Mutating a nanobody against a DUF1844 protein

The target is a DUF1844 domain-containing protein from Alphaproteobacteria.

Target sequence: MSPDSSNEPVDVRLTADEALVLFDLLSRWTEGADVARPTPEMFETSAEPIALVGLLSQLQKQLVAPFERDFAEQVDRARARLMASYGEDFQLGA

Starting nanobody, numbered sequentially along the chain: QVQLVESGGGLVQAGDSLRLSCAASGLTSNIYLMGWFRQAPGREREFVASINWKRGSSYGTDSVKGRFAISRDNAKNTMYLQMNSLKPEDTAVYYCAAVLRDSSGRTSSYWGQGTQVTVSS

This is the structural model for those sequences.
């Protein structure tokens, strides 16, 4: 029997730059038609993309920037700031 | 060319209801998000509510929670805002906004001209 506590919320803090970049990425993966996205083989189960959609939904709730004319420029600037802080050659698993 | 047309605004008394509509036409790509914003005289434009077009999930600012409900009709490319228990503080021009997403995943935003809602005490 599944524990009811599985629905307890967990708060996560992101910088504004992290939130914009994650929103842009997840929205492209989820709703873009001509976008490279992870194949099912890159996930252990469908639970992982389900959790990613959940994260996207929370970001959508908190962000009004996508309605702004300069949203694409805001995302580009957020990417640039993150790369300047962490390195352009940063890789997962490296 | 993309056009968003709001309708349903008007003059009502506190406690009344109104239903706003926003019809989208001339779409160049798929609707990703639609939302309602409002601007009262002398104030900055503020977010009211938004809806994810494909999934139908919606969000609303705290000041309207429990009173306003956003919805959409995918077949008509139309978004609605049901406004109940209206207060004088809800008096504003209400703007419809849409975010479209093209096949490469790039977004663009569009805005309507607005519809006036006036709530008298």
């Amino acid at each position: 029997m599944s524990p009811d506590s599985s629905n307890e919320p967990v708060d996560v803090r992101l910088t504004a730059d992290e939130a914009l970049v994650l929103f842009d990425l997840l929205s492209r993966w989820t709703e873009g038609a001509d976008v490279a996205r992870p194949t099912p083989e890159m996930f252990e189960t469908s639970a992982e993309p389900i959790a990613l959609v959940g994260l996207l939904s929370q970001l959508q709730k908190q962000l009004v920037a996508p309605f702004e004319r300069d949203f694409a420029e805001q995302v580009d600037r957020a990417r640039a700031r993150l790369m300047a802080s962490y390195g352009e050659d940063f890789q997962l698993g490296a | 060319q993309v056009q968003l047309v709001e309708s349903g605004g008007g003059l009502v008394q506190a406690g009344d209801s109104l239903r706003l509509s926003c019809a989208a036409s001339g779409l160049t790509s798929n609707i990703y998000l639609m939302g309602w914003f409002r601007q009262a005289p002398g104030r900055e434009r503020e977010f009211v509510a938004s809806i994810n077009w494909k999934r139908g999930s919606s969000y609303g600012t705290d000041s309207v929670k429990g009173r306003f409900a956003i919805s959409r009709d995918n077949a008509k490319n139309t978004m609605y805002l049901q406004m109940n228990s209206l207060k004088p503080e809800d008096t504003a021009v209400y703007y419809c906004a849409a975010v479209l997403r093209d096949s490469s995943g790039r977004t663009s935003s569009y805005w309507g001209q607005g519809t006036q809602v006036t709530v008298s005490s």

All structures and effects described here come from computation, and none has been measured in an experiment.

Q: The binder's Gly35, in CDR1, only grazes the target's Phe67. What happens on mutating glycine 35 to valine?

A: Computed binding goes down sharply, and the model can no longer place the nanobody on the target with confidence. Glycine has no side chain, so a likely explanation is that branched valine fills space that Phe67 needs. The starting design remains the running best.

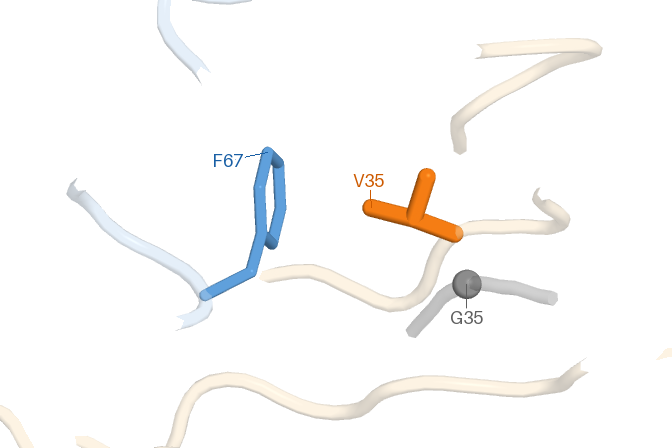
Glycine 35 to valine beside the target's Phe67, with the old residue in gray, the new one in orange and the target's residues in blue. The close-ups each come from a single predicted structure, whose polar contacts are dashed; only those that persist from model to model count as bonds in the text.

Q: In CDR2, the binder's Arg55 forms a salt bridge with the target's Glu31 and a hydrogen bond to its Gln60. How does arginine 55 to leucine fare?

A: Predicted affinity is about the same, and the mutation is not kept. Leucine gives up both polar contacts and rests against the target's Thr30, while the binder's Lys54 gains a hydrogen bond to that residue's backbone. Other contacts shift too, so the gains may offset the losses, or the salt bridge may be worth little.

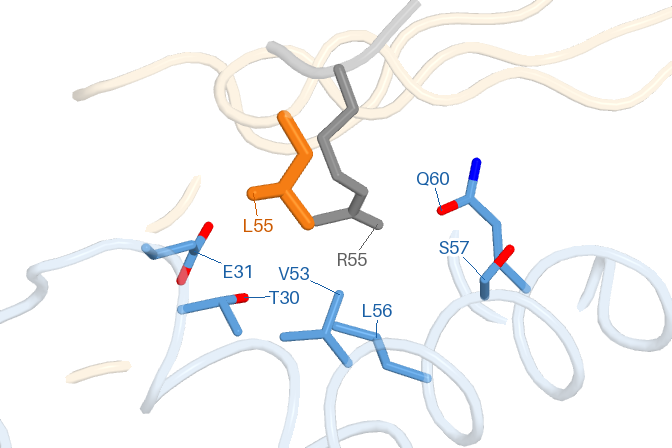
Arginine 55 to leucine, with the target's Thr30, Glu31, Val53 and Gln60.

Q: The binder's Ser104, in CDR3, brushes the target's Arg28 and Val35. What does serine 104 to asparagine do?

A: Computed binding hardly moves, so the running best stands. Asparagine finds no lasting contact with the target. The serine probably contributed little, and a slightly larger polar group adds nothing.

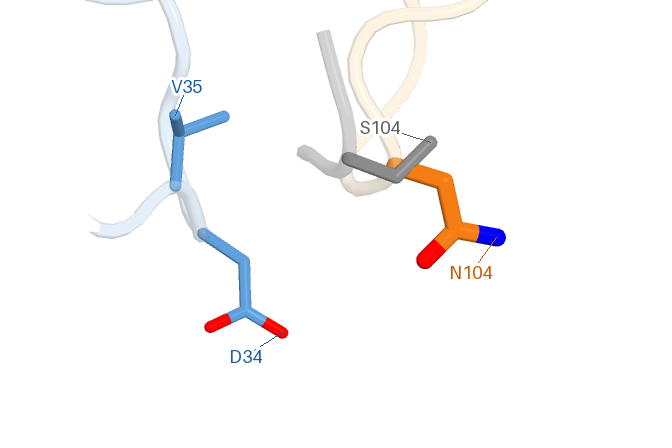
Serine 104 to asparagine, near the target's Asp34 and Val35.

Q: Further along CDR3, the binder's Ser109 lies against the target's Phe67 and hydrogen bonds to its backbone. What about serine 109 to glutamine?

A: This design is predicted to bind more tightly and becomes the running best. Glutamine hydrogen bonds to the backbone of the target's Pro66 instead, and lies along Phe67, Glu68 and Arg69. Its extra length seems to let it keep a backbone bond while covering more of the surface, where a helix gives way to a loop.

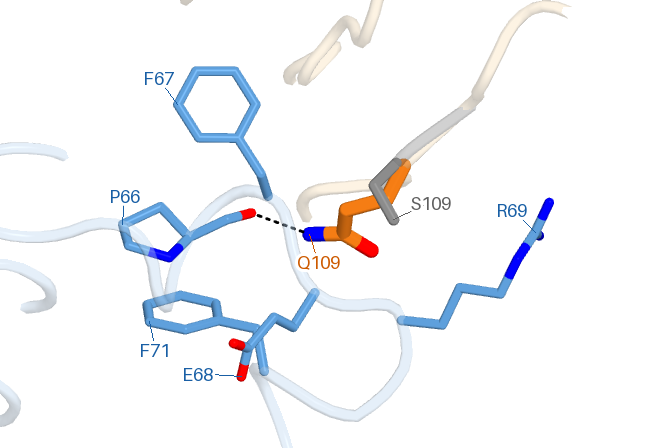
Serine 109 to glutamine, with the target's Pro66, Phe67, Glu68 and Arg69.

Q: The binder's Tyr32, in CDR1, rests on the target's Phe23, Ser27 and Glu31, while its Ser58, in CDR2, skims the target's Lys61. What comes of tyrosine 32 to arginine together with serine 58 to glycine?

A: The pair makes a far poorer predicted binder and is dropped. Arg32 forms a salt bridge with Glu31 and a hydrogen bond to Ser27, but loses Phe23, and Gly58 has no steady partner. The binder's Arg101 also leaves Ser27 and ends up near the target's Arg28, a like charge. Losing the aromatic ring is a plausible cause, though the two mutations cannot be separated here.

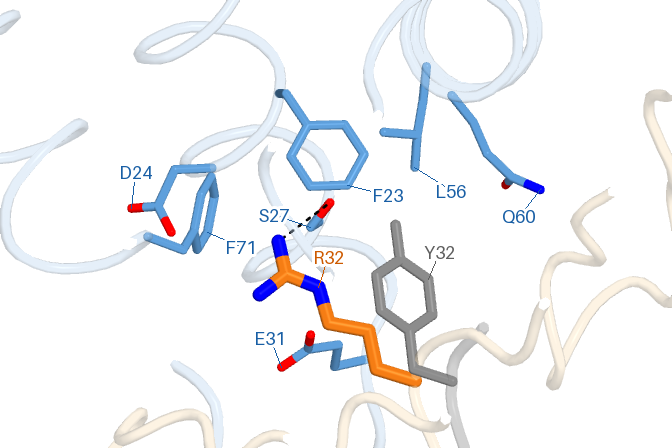
Tyrosine 32 to arginine, with the target's Phe23, Ser27, Glu31 and Gln60.

Q: In the running best, the binder's Arg55 only lightly touches the target's Val53 and Ser57, and its Ser58 does the same with the target's Lys61. What if we combine arginine 55 to tryptophan with serine 58 to glutamine?

A: There is no real change in predicted affinity, and neither mutation is carried forward. Trp55 just reaches the target's Glu31, and Gln58 stays in glancing contact with Lys61. Both positions appear to sit at the rim, where larger side chains fit without gripping anything.

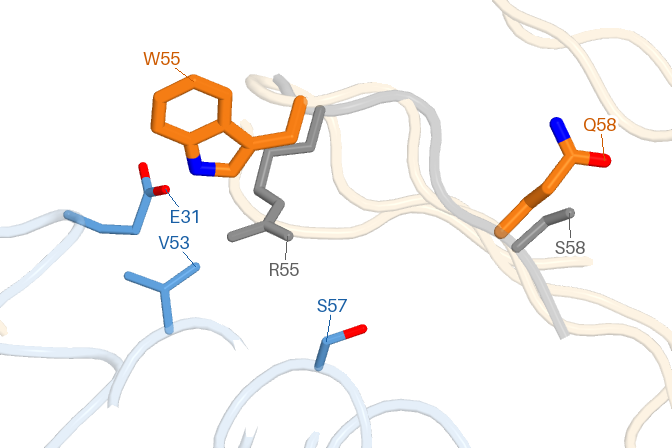
Arginine 55 to tryptophan and serine 58 to glutamine, with the target's Glu31, Val53 and Ser57.

Q: The binder's Gly35 still makes only faint contact with the target's Phe67. What is the effect of glycine 35 to alanine?

A: Computed binding stays level, and the glycine is retained. The new methyl group sits against Phe67, but the binder's Ser50 loses its own contact with that ring. There seems to be room for a methyl, though it only trades one contact for another.

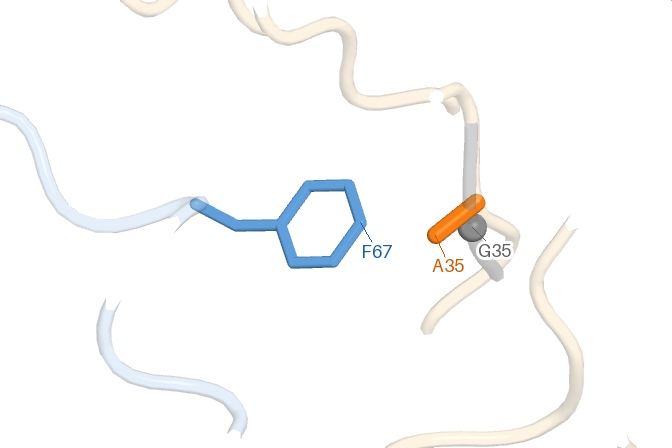
Glycine 35 to alanine, next to the target's Phe67.

Q: At the same spot on the edge of the target's Phe67, how does the binder respond to glycine 35 to lysine?

A: By the model, it is much less likely to bind, and the mutation is discarded. No reliable binding arrangement emerges, so there are no new contacts to read. Lysine would presumably push a long, charged side chain into a tight, nonpolar space.

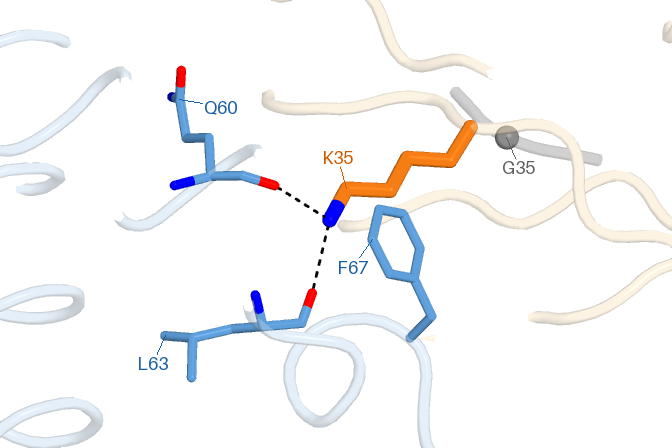
Glycine 35 to lysine, with the target's Gln60, Leu63 and Phe67.

Q: In CDR2, the binder's Asn52 hydrogen bonds to the target's Gln60, and its Tyr59 leans on the target's Lys61. What follows from asparagine 52 to aspartate plus tyrosine 59 to histidine?

A: Predicted affinity increases, and both mutations join the running best. His59 keeps the contact with Lys61 and adds a hydrogen bond to its backbone. Asp52 puts a negative charge close to the target's Glu31, which would normally be unfavorable. The histidine's new bond is the more obvious explanation, but neither mutation is tested alone, so the credit belongs to the pair.

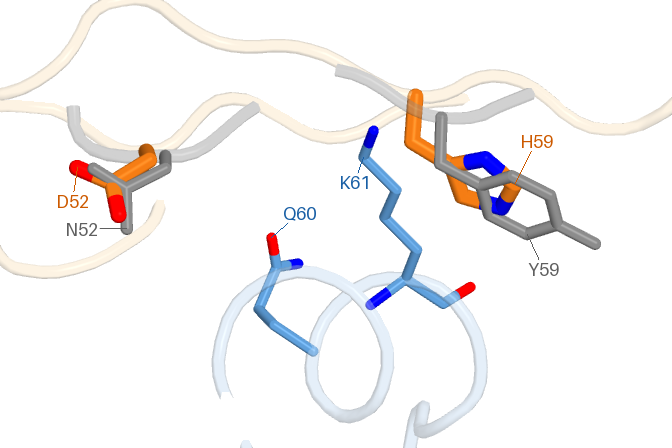
Asparagine 52 to aspartate and tyrosine 59 to histidine, with the target's Gln60 and Lys61.

Q: In CDR1, the binder's Leu33 nestles against the target's Gln60 and Phe67, and its Gly35 grazes Phe67. What do leucine 33 to methionine and glycine 35 to proline do together?

A: Computed binding falls steeply, with no trustworthy placement on the target, and the running best is unchanged. Proline adds bulk and removes a backbone hydrogen bond donor, which could disturb the nanobody's strand here. That would fit the earlier results at position 35, although methionine may share the blame.

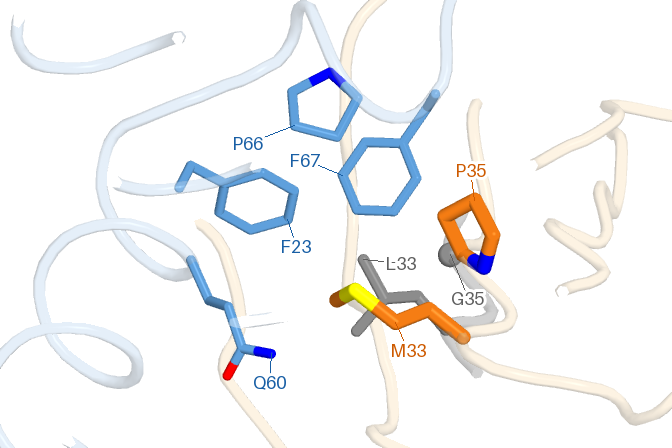
Leucine 33 to methionine and glycine 35 to proline, with the target's Phe23, Gln60, Pro66 and Phe67.

Q: The binder's Val99, in CDR3, presses on the same target Phe67 that its Gly35 brushes. How about glycine 35 to glutamate with valine 99 to tyrosine?

A: This design is predicted to bind far more weakly and is set aside. The model cannot settle on how the proteins would meet. Both mutations enlarge side chains around Phe67, and one adds a charge, so crowding is a reasonable guess. This design does not show whether Tyr99 would be tolerated alone.

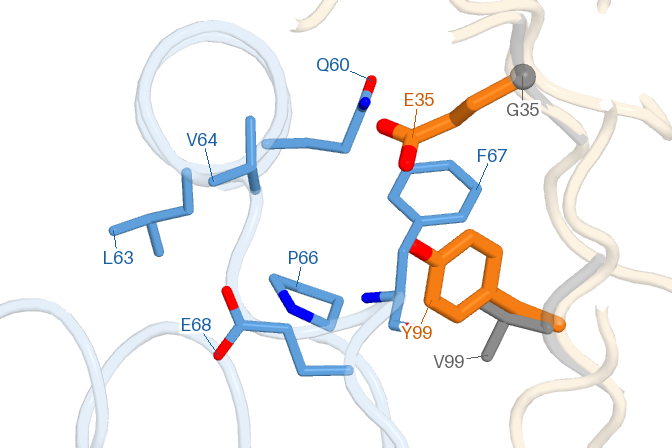
Glycine 35 to glutamate and valine 99 to tyrosine, laid onto the earlier design's pose, with the target's Gln60, Val64, Pro66 and Phe67.

Q: The binder's Leu33 contacts both Gln60 and Phe67 on the target. What happens with leucine 33 to serine?

A: Predicted affinity decreases, so the leucine stays. Serine loses Gln60 and scarcely reaches Phe67, and a new hydrogen bond from the binder's Ser103 to the target's Asp34 does not make up for it. A small polar side chain probably leaves a gap where leucine supplied a hydrophobic wall for the ring.

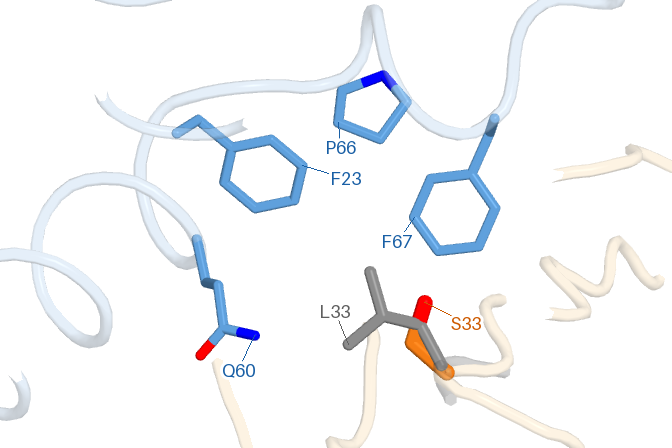
Leucine 33 to serine, with the target's Phe23, Gln60, Pro66 and Phe67.

Q: The binder's Thr107, in CDR3, has only a passing contact with the target's Phe71. Where does threonine 107 to tryptophan lead?

A: It is about as good a predicted binder as the running best, and does not replace it. Tryptophan spreads over the target's Phe23, Ser27 and Phe71 and hydrogen bonds to its Asp24. However, the binder's Arg101 loses its hydrogen bond to Ser27 and its contact with the target's Glu31, and sits near the like-charged Arg28. What the large ring gains may be spent in unsettling its neighbor.

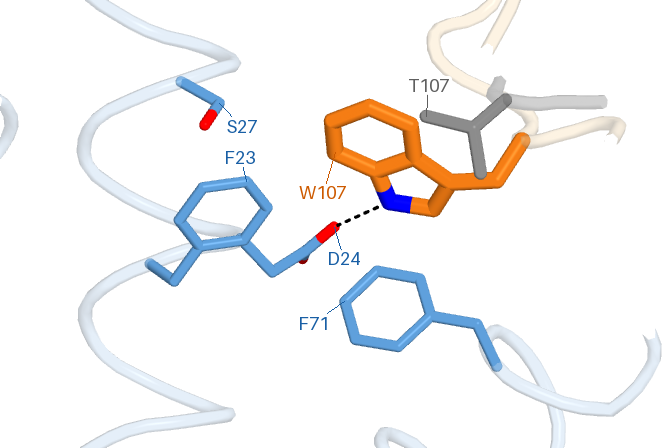
Threonine 107 to tryptophan, with the target's Phe23, Asp24, Ser27 and Phe71.

Q: The binder's Arg101, in CDR3, hydrogen bonds to the target's Ser27 and lies across Ser27, Arg28 and Glu31. What does arginine 101 to leucine bring?

A: Computed binding goes up, making this the new running best. Leucine keeps the contacts with Ser27 and Glu31 and no longer touches Arg28. The binder's Tyr32 takes over the hydrogen bond to Ser27, while its Gln109 loses touch with the target's Arg69. Leucine probably helps by covering this helix without holding a positive charge beside Arg28.

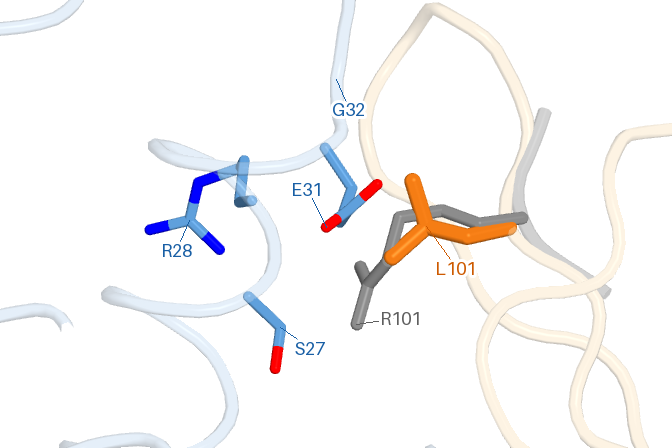
Arginine 101 to leucine, with the target's Ser27, Arg28, Glu31 and Gly32.

Q: The binder's Arg55 now has a salt bridge to the target's Glu31 and rests on its Val53. What is the result of arginine 55 to lysine?

A: Predicted affinity holds steady, and the arginine remains. Lysine loses the salt bridge and only skims the target's Val53 and Gln60. Taken with the leucine and tryptophan designs, this suggests that the salt bridge adds little, perhaps because it is exposed to water.

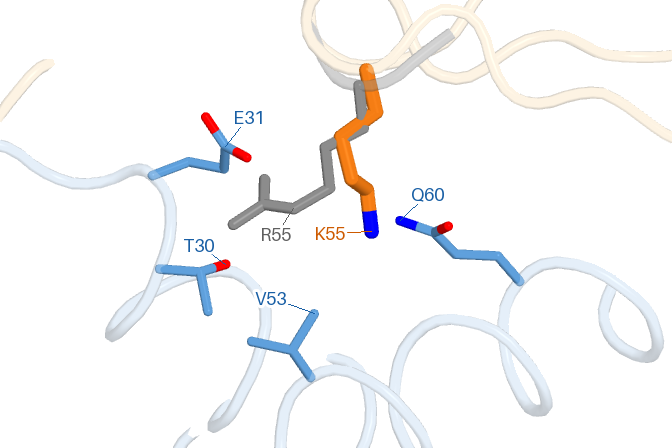
Arginine 55 to lysine, with the target's Thr30, Glu31, Val53 and Gln60.

Q: The binder's Tyr32 covers the target's Phe23, Ser27 and Glu31 and hydrogen bonds to Ser27 and Gln60. How does tyrosine 32 to isoleucine compare?

A: The model rates it less likely to bind, and it is not adopted. Isoleucine keeps only the contact with Glu31, and the binder's Leu101 also slips off Ser27. Being hydrophobic is apparently not enough here, since isoleucine has neither the ring's reach toward Phe23 nor a hydroxyl for hydrogen bonding.

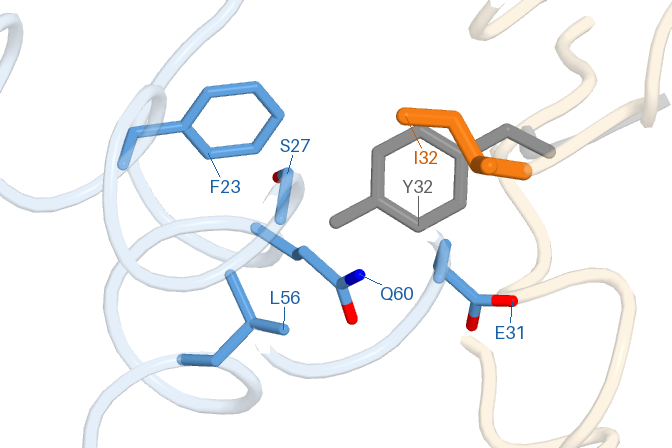
Tyrosine 32 to isoleucine, with the target's Phe23, Ser27, Glu31 and Gln60.

Q: The backbone of the binder's Ser103, in CDR3, hydrogen bonds to the backbone of the target's loop at Ala33 and Asp34. What does serine 103 to alanine do?

A: Computed binding is essentially unchanged, and the running best stays. Alanine keeps the backbone bond to Ala33, though not the one to Asp34. This contact runs through the main chain, which likely explains why the serine hydroxyl is dispensable.

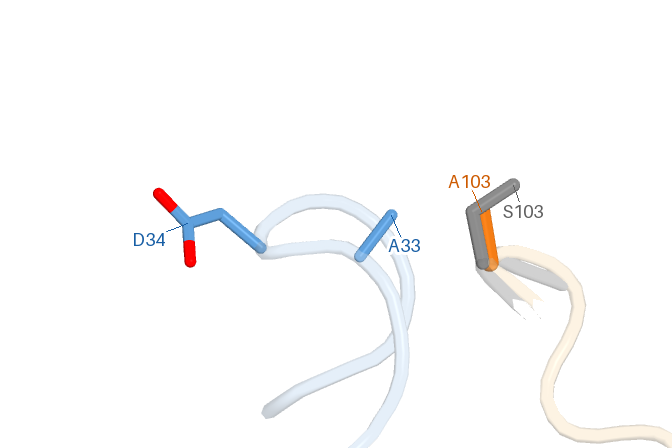
Serine 103 to alanine, with the target's Ala33 and Asp34.

The best design overall carries serine 109 to glutamine, asparagine 52 to aspartate, tyrosine 59 to histidine and arginine 101 to leucine. It is predicted to bind far more tightly than the starting nanobody, and its modelled interface is confident.

Final sequence: QVQLVESGGGLVQAGDSLRLSCAASGLTSNIYLMGWFRQAPGREREFVASIDWKRGSSHGTDSVKGRFAISRDNAKNTMYLQMNSLKPEDTAVYYCAAVLLDSSGRTSQYWGQGTQVTVSS

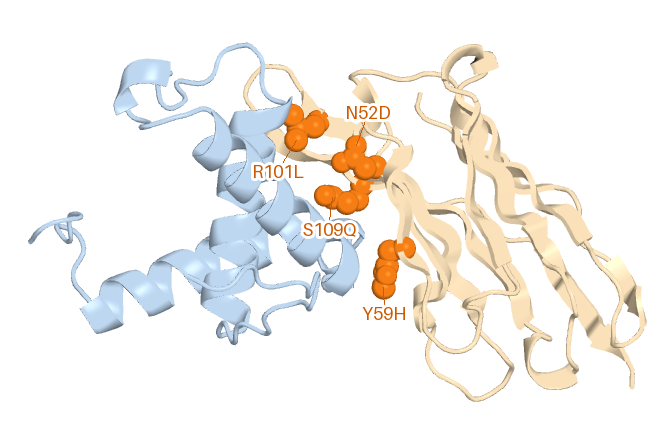
The whole final complex, with the target in pale blue, the binder in pale orange and the side chains that differ from the start as orange spheres.

The predictions favor a snug, mostly hydrophobic cradle for the target's Phe67. The binder builds it from Leu33, Ser50, Ala97, Val99 and the framework's Phe37 and Trp111, with Phe37 and Phe47 also covering the target's Val64. Position 33 does better with leucine than with a small polar residue, and position 35 needs glycine or at most alanine. Along the target's helix from Phe23 to Glu31, the model prefers tyrosine at binder position 32, offering both a ring and a hydroxyl, and uncharged leucine at 101.

Around that core, the predictions favor polar side chains that reach the target's backbone: Gln109 to Pro66, and His59, introduced together with Asp52, to Lys61. Binder positions 55, 103 and 104 tolerate the changes tried without a predicted gain, as does tryptophan at 107. The things to avoid are bulk or charge at position 35, shrinking Leu33, giving up the ring of Tyr32 and, probably, a positive charge beside the target's Arg28.